The binder covered a mostly β-sheet surface of CyaY, an iron-sulfur cluster assembly protein from Pseudomonadota. Nonpolar and polar side chains lay together across the strands, bordered by glycine-containing loops. The starting design, a 71-residue minibinder, met this surface mainly with its first and third helices.

Target sequence: MDESEFNQKVDELLTTIEDIIDEIIEEQDLDIDFETAGGILTLQFEDSSRIIINRQTPLRQIWVATRSGGFHFAFHPENNQWREEKTGAELFAELSRHCSASAGNDVVLEV

Starting binder sequence: SVKNYTPQQTMSIVMMTMDEIQRDRGLKYVEASPAQRRSMAADLKARVRAKGVSEADTEKYANMLIDVKEN

Here is the predicted structure of the unmutated complex.
């Protein structure tokens, strides 16, 4: 995947995450703040925890920082998914777990 | 000298540099003692500056990552 294709997929990903979080905030009345600034998406939860989502362009990866660790995802064109390099875990499933833990409610990011 | 990095490039440098420190020390930041975390944070900032990131951006983006790990 060349850099242009990678950046397009990342921009689509960040927009998708923002749209889903907006729906969740409205539907579940959750106190989640989010901001994309300079291509970096930051989520902040009521318990003060944060999640940072940033691209690692030389590696063609998405890097996610949480208080429990850092996770690295590559894009898999065969099923149009971002998957963690070590475990194969799907990105939205992992974000759902971390968001649910921070929010104290079931938070499901549906793709 | 200071290089012209975008915000996303700077955060990428910060995140990769923390991985380097963890690898070099055989120690995860989230598992480190308070004294070890202070040492790793100082190391992070020094290495990020050495890669050409300004002092201001080093403080801003390194602290963003540290804040995630501590909260």
């Amino acid at each position: 995947m060349d850099e242009s294709e990678f950046n397009q997929k990342v921009d689509e990903l960040l927009t998708t995450i923002e749209d889903i979080i907006d729906e969740i905030i409205e539907e579940q009345d959750l106190d989640i703040d989010f901001e994309t600034a300079g291509g970096i998406l930051t989520l902040q939860f009521e318990d003060s925890s944060r999640i940072i989502i940033n691209r690692q362009t030389p590696l063609r990866q998405i890097w996610v920082a949480t208080r429990s660790g850092g996770f690295h995802f590559a894009f898999h064109p065969e099923n149009n998914q971002w998957r963690e390099e070590k475990t194969g875990a799907e990105l939205f499933a992992e974000l759902s777990r971390h968001c649910s833990a921070s929010a104290g409610n079931d938070v499901v990011l549906e793709v | 000298s200071v290089k012209n990095y975008t915000p996303q490039q700077t955060m990428s440098i910060v995140m990769m540099t923390m991985d380097e420190i963890q690898r070099d020390r055989g120690l995860k930041y989230v598992e480190a003692s308070p004294a070890q975390r202070r040492s790793m944070a100082a190391d992070l900032k020094a290495r990020v500056r050495a890669k050409g990131v300004s002092e201001a951006d080093t403080e801003k983006y390194a602290n963003m990552l540290i804040d995630v790990k501590e909260n």

All structures and binding outcomes described here were computed, not measured. Each step edited the current lead, the best design up to that point, and was compared with it. Edited positions always belong to the binder.

## Step 1: positions 12 and 19

Ser12→Ala and Asp19→Asn, both in the first helix, had a strongly negative predicted effect. Ser12 had hydrogen-bonded to target Asn54, Gln56 and the Arg55 backbone; alanine, lacking a hydroxyl, only leaned on target Trp63. Asn19 kept neither the aspartate's bond to target His72 nor its contact with Trp63. The pose shifted and the third helix lost packing, though neither edit could be blamed individually.

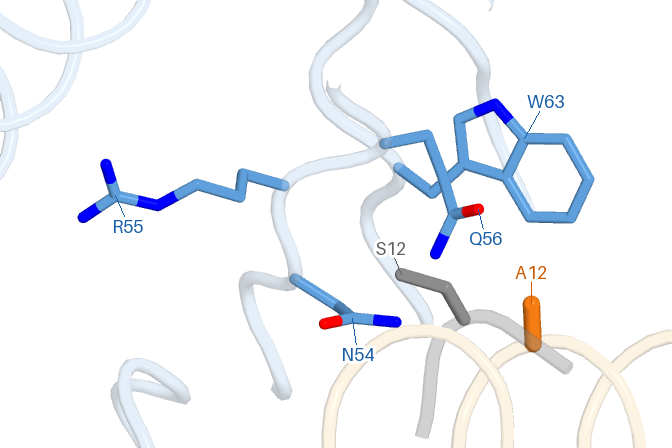
Ser12→Ala near target Asn54, Arg55, Gln56 and Trp63, with the old side chain gray, the new one orange and target residues blue. The close-ups each come from a single predicted structure, whose polar contacts are dashed; the discussion ignores those that don't recur across predictions.

## Step 2: positions 8 and 64

With Gln8→Asn in the first helix and Met64→Gln in the third, the design was predicted to bind much more weakly. The shorter Asn8 found hydrogen bonds to target Gly39 and Asn54 but gave up those to Gly38 and Arg55. Polar Gln64 only grazed target Ile52, against which methionine had packed. Either change could have contributed.

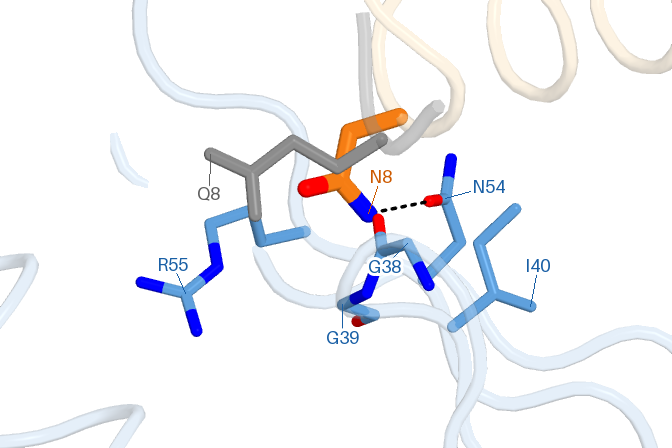
Gln8→Asn beside target Gly38, Gly39, Asn54 and Arg55.

## Step 3: position 12

Ser12→Gln came out far behind in the prediction. Glutamine rested against target Gln56 and made none of serine's hydrogen bonds. Its amide probably reached too far from the helix to meet the partners that the short hydroxyl had used.

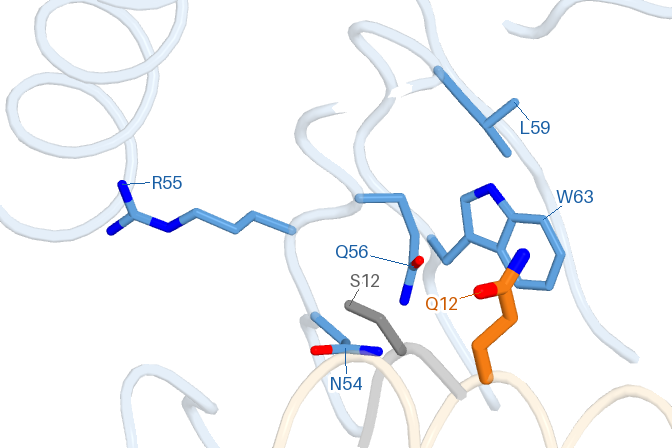
Ser12→Gln with target Asn54, Arg55, Gln56 and Trp63.

## Step 4: positions 7 and 71

Pro7→Phe together with Asn71→Gly was predicted to be highly deleterious. Pro7, in the first helix, had lain against the target's Gly38 loop, and the backbone of terminal Asn71 had bonded to target Arg67. The variant could not be placed reliably, so crowding by the phenyl ring and added flexibility from glycine remained only possibilities.

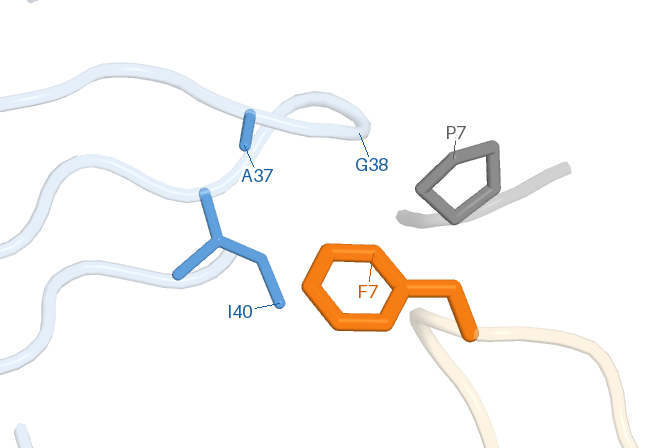
Pro7→Phe next to target Ala37, Gly38 and Ile40.

## Step 5: position 12

Ser12→His underperformed in silico by a wide margin. Histidine bonded to target Gln56 and packed against it and Trp63, but the links to Asn54 and the Arg55 backbone disappeared. The ring's extra contact area apparently did not make up for serine's close polar fit.

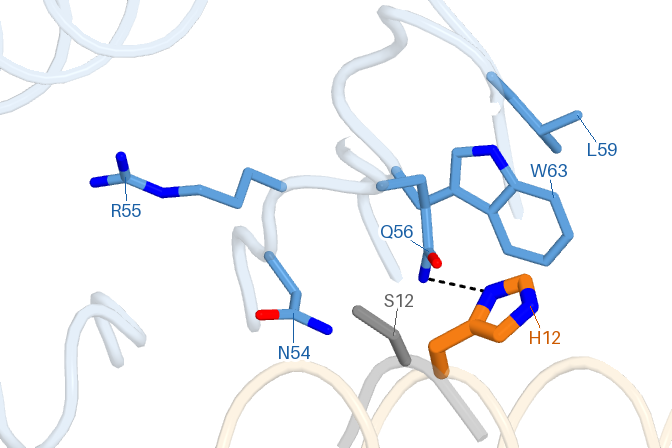
Ser12→His among target Asn54, Arg55, Gln56 and Trp63.

## Step 6: positions 12 and 65

Ser12→Asn with Leu65→Val was predicted to be about neutral, and the current lead was retained. Asparagine preserved the hydrogen bonds to target Asn54 and the Arg55 backbone while packing against Gln56 and Trp63, suggesting that a short amide could partly imitate serine. Position 65, in the third helix, only brushed the target with either side chain. Elsewhere, binder Val30 reached target Arg67 and binder Tyr61 left target Ile40.

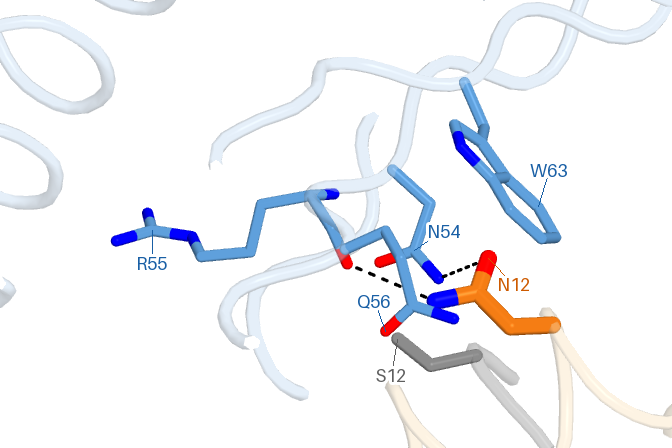
Ser12→Asn facing target Asn54, Arg55, Gln56 and Trp63.

## Step 7: position 15

The predicted effect of Met15→Tyr was strongly negative. Methionine had packed from the first helix onto target Trp63, whereas the tyrosine variant had no trustworthy bound arrangement. A rigid aromatic ring may have been too large for the space, although no contacts were available to support this.

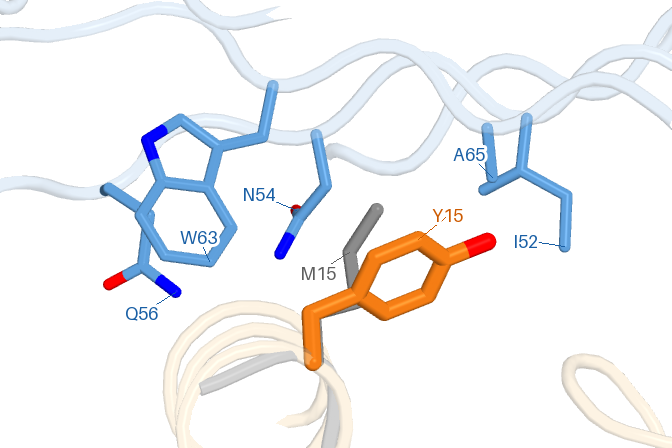
Met15→Tyr, with the variant laid onto the earlier design's pose, near target Ile52, Asn54 and Trp63.

## Step 8: positions 12 and 19

The design carrying Ser12→Thr and Asp19→Glu was predicted to bind more weakly. Threonine kept a bond to target Asn54 and touched Trp63, but lost the bonds to Arg55 and Gln56. The longer Glu19 scarcely reached target His72, and binder Val68 lost most of its packing. Both edits preserved the functional group, which suggested that side-chain shape also mattered.

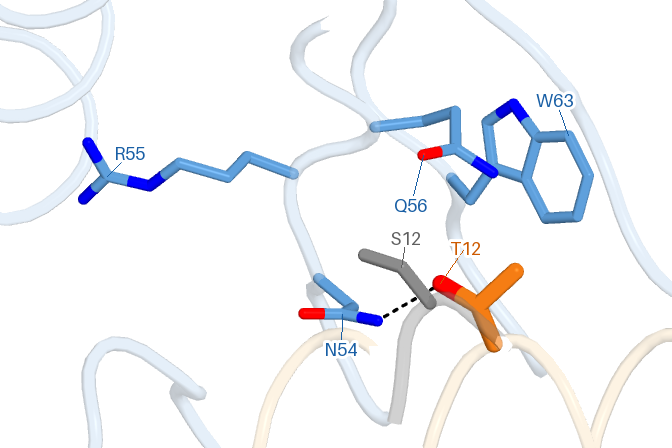
Ser12→Thr alongside target Asn54, Arg55, Gln56 and Trp63.

## Step 9: position 11

Met11→Tyr, in the first helix, was predicted to be severely deleterious. Tyrosine packed against the same target residues as methionine, Ile40, Ile52 and Asn54, while binder Met64 replaced Tyr61 on Ile40. These contacts did not explain so large a decline; a flexible chain may simply have fitted the two isoleucines better than a flat ring.

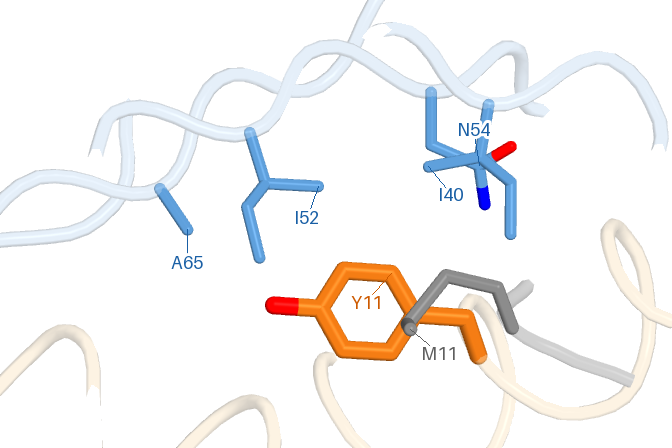
Met11→Tyr against target Ile40, Ile52 and Asn54.

## Step 10: positions 12 and 16

Combining Ser12→Thr with Met16→Ile put the design far behind in the prediction. Thr12 bonded to target Asn54 and Gln56 but not the Arg55 backbone, and Ile16 still packed on target Trp63. As in step 8, binder Val68 lost contact with target Ile52, Ala65 and Thr66. β-Branched residues in the first helix may have altered how the binder sat, but the two edits were not separated.

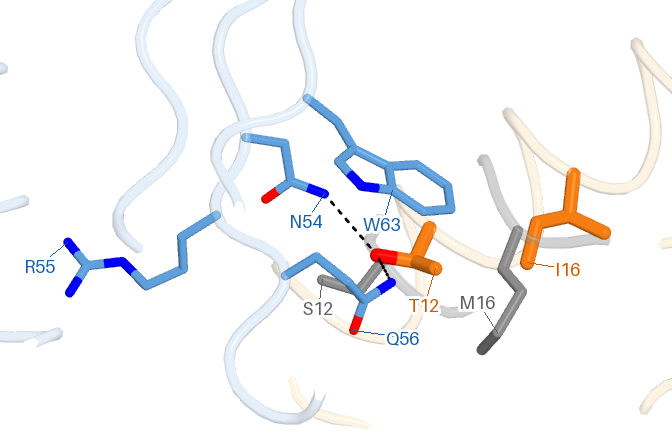
Ser12→Thr and Met16→Ile near target Asn54, Arg55, Gln56 and Trp63.

## Step 11: positions 8 and 12

Gln8→Tyr with Ser12→Leu greatly underperformed in silico, and the binder's placement was uncertain. The original residues, a helical turn apart, had hydrogen-bonded to target Gly38 and the stretch from Asn54 to Gln56. Bulkier, more hydrophobic side chains were presumably poor partners for this polar patch.

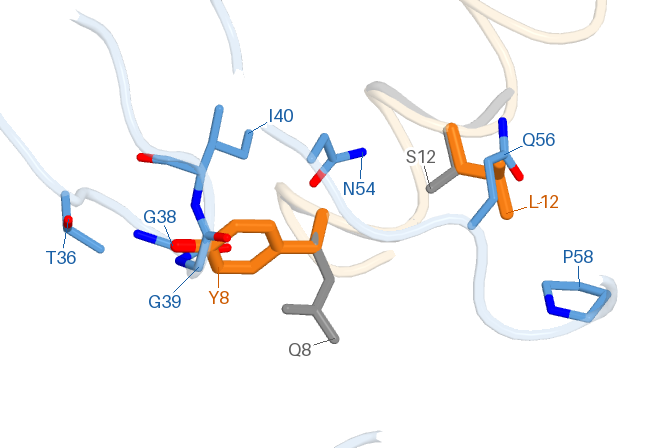
Gln8→Tyr and Ser12→Leu, with the variant laid onto the earlier design's pose, near target Gly38, Asn54 and Gln56.

## Step 12: position 68

With Val68→Ala, near the end of the third helix, the design was predicted to bind more tightly and became the current lead. Valine had packed against target Arg50, Ile52, Ala65 and Thr66. Alanine kept the first two and added a backbone-to-backbone hydrogen bond with target Arg67. Binder Val30, in a loop, now reached target Ser68 and Gly69, although binder Met64 left Ile52. The smaller side chain probably let the main chain settle closer to the target.

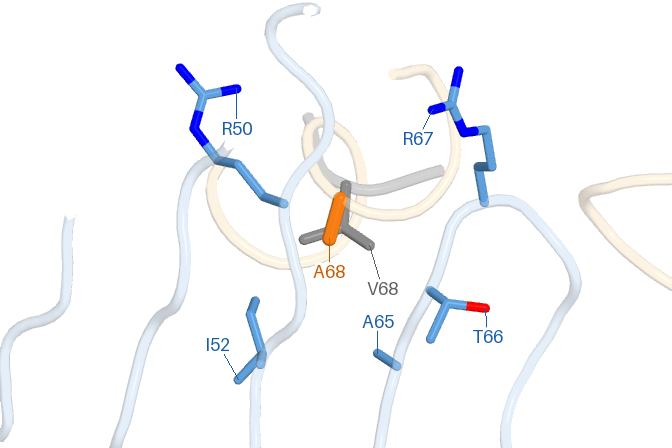
Val68→Ala with target Arg50, Ile52, Ala65, Thr66 and Arg67.

## Step 13: positions 43 and 69

Asp43→Glu and Lys69→Phe together came out ahead in the prediction, and both were carried forward with Ala68. Position 43, in the second helix, made no lasting target contact with either residue. In the third helix, Lys69 had only skimmed the target, whereas phenylalanine packed on target Ala65 and Gly69; binder Ala68 also gained contact with Ala65. Such small residues can leave a flat surface suited to a ring, making Phe69 the likelier contributor, although it was not tested alone.

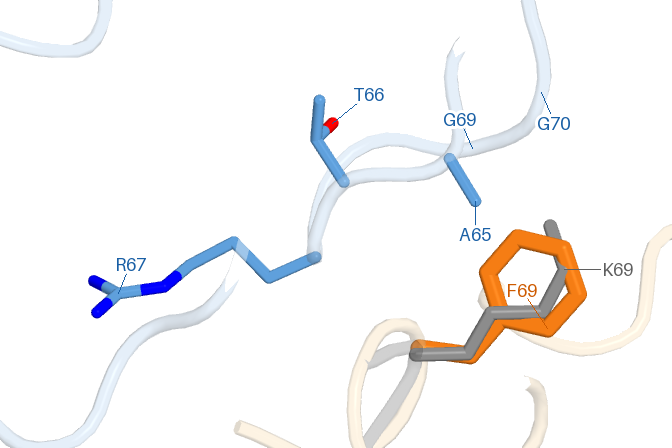
Lys69→Phe beside target Ala65, Thr66, Arg67, Gly69 and Gly70.

## Step 14: position 67

Asp67→Glu, in the third helix, was predicted to be essentially neutral and was not adopted. Both side chains formed a salt bridge with target Arg50. The long, flexible arginine could presumably meet a carboxylate at either distance.

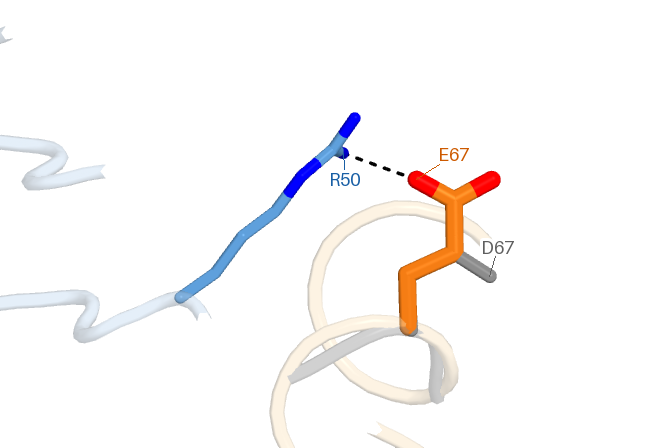
Asp67→Glu opposite target Arg50.

## Step 15: position 8

Gln8→Leu had a negative predicted effect. Leucine still packed against target Arg55, but the hydrogen bonds to Gly38, Asn54 and the Arg55 backbone were lost, as was binder Pro7's contact with Gly38. Binder Ser12 switched a bond from target Gln56 to Asn54 and Arg55. Since some of the lost bonds had come from the main chain, the glutamine may have helped seat the start of the helix.

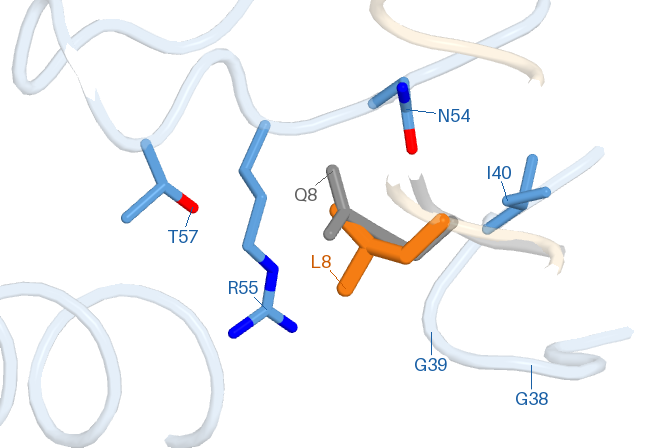
Gln8→Leu near target Gly38, Asn54 and Arg55.

## Step 16: position 12

Ser12→Asn, this time alone, underperformed in silico. In the current lead, serine bonded only to target Gln56; asparagine also bonded to Asn54 and the Arg55 backbone. However, binder Gln8 lost its bonds to target Gly38 and Arg55, and binder Asp19 traded packing on Trp63 for a bond to His72. The larger residue seemed to gain at its neighbor's expense. Its neutral showing in step 6 had come in a different background and with a second edit.

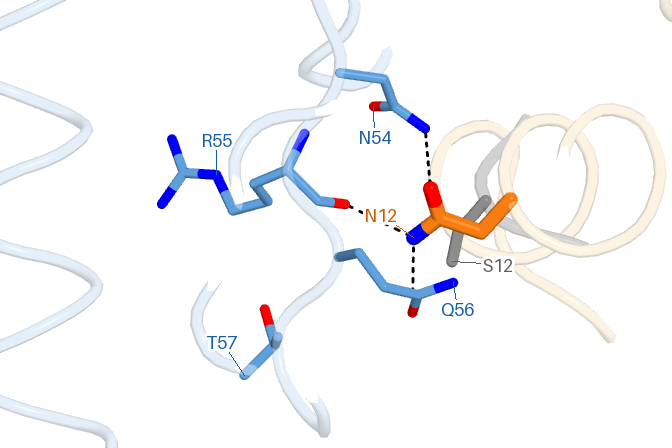
Ser12→Asn with target Asn54, Arg55, Gln56 and Thr57.

## Step 17: position 15

Met15→Leu came out about level in the prediction, so methionine stayed. Leucine kept the contact with target Trp63 and added one with Asn54, while binder Ala68 lost touch with target Ala65. Set beside the tyrosine result, this suggested room for a medium-sized nonpolar side chain but not a large ring.

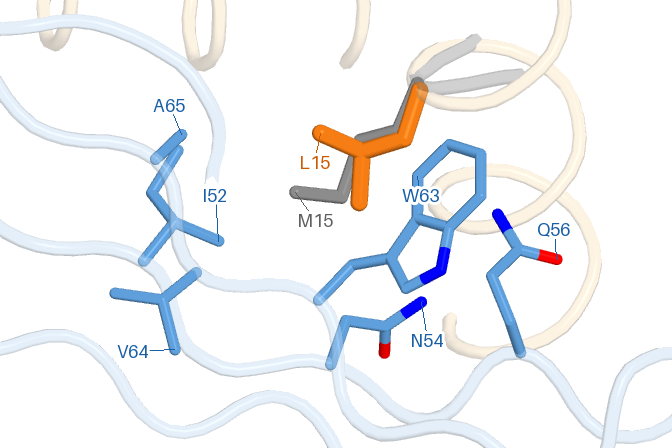
Met15→Leu among target Ile52, Asn54, Trp63 and Ala65.

## Step 18: positions 65 and 68

Leu65→Met with Ala68→Gln was predicted to bind far more weakly. Position 65 remained marginal to the interface. Gln68 packed on target Ala65 and Thr66 but lost Ile52 and the backbone bond to Arg67. Binder Asp67 lost its salt bridge, Phe69 moved from target Ala65 to Arg67, and Val30 left target Gly69. Bulk at position 68 probably pushed this end of the helix out of place, though the edit was not isolated.

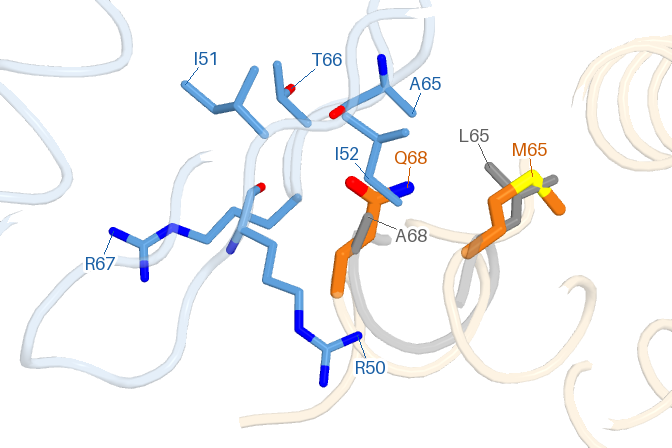
Ala68→Gln and Leu65→Met near target Arg50, Ile52, Ala65, Thr66 and Arg67.

## The final design and the target's preferences

The best design overall was that of step 13, carrying Asp43→Glu, Val68→Ala and Lys69→Phe. It was predicted to bind much more tightly than the starting design, with a confidently modelled interface.

Final binder sequence: SVKNYTPQQTMSIVMMTMDEIQRDRGLKYVEASPAQRRSMAAELKARVRAKGVSEADTEKYANMLIDAFEN

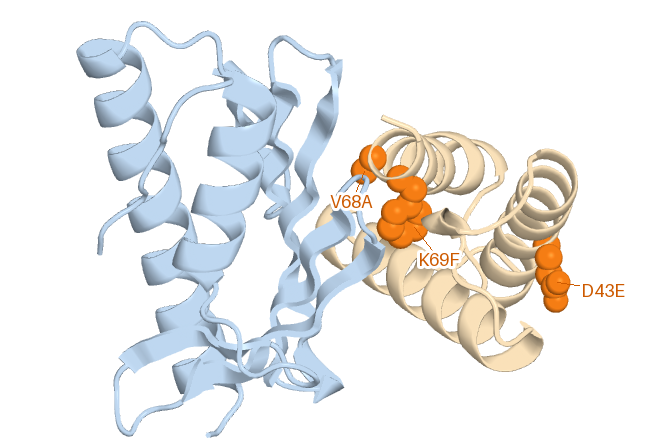
The whole final complex, with the target pale blue, the binder pale orange and side chains that differ from the start as orange spheres.

In the first helix, the predictions favored glutamine at position 8 and serine at 12, hydrogen-bonding to target Gly38 and the Asn54 to Gln56 stretch. No replacement improved on either, even one that made additional bonds. Beside them, the predictions favored medium-sized nonpolar side chains: methionine at 11 over target Ile40 and Ile52, and methionine or leucine at 15 against Trp63. Binder Pro7, Met16, Asp19 and Tyr61 completed this surface, but none was varied on its own.

In the third helix, the predictions favored a small residue at 68, allowing a backbone bond to target Arg67, and probably an aromatic ring at 69 over target Ala65 and Gly69. Either acidic residue served at 67, opposite target Arg50. The changes to avoid, by these predictions, were large rings at 11 and 15, added bulk at 12 and probably 68, and loss of the polar side chains at 8 and 12.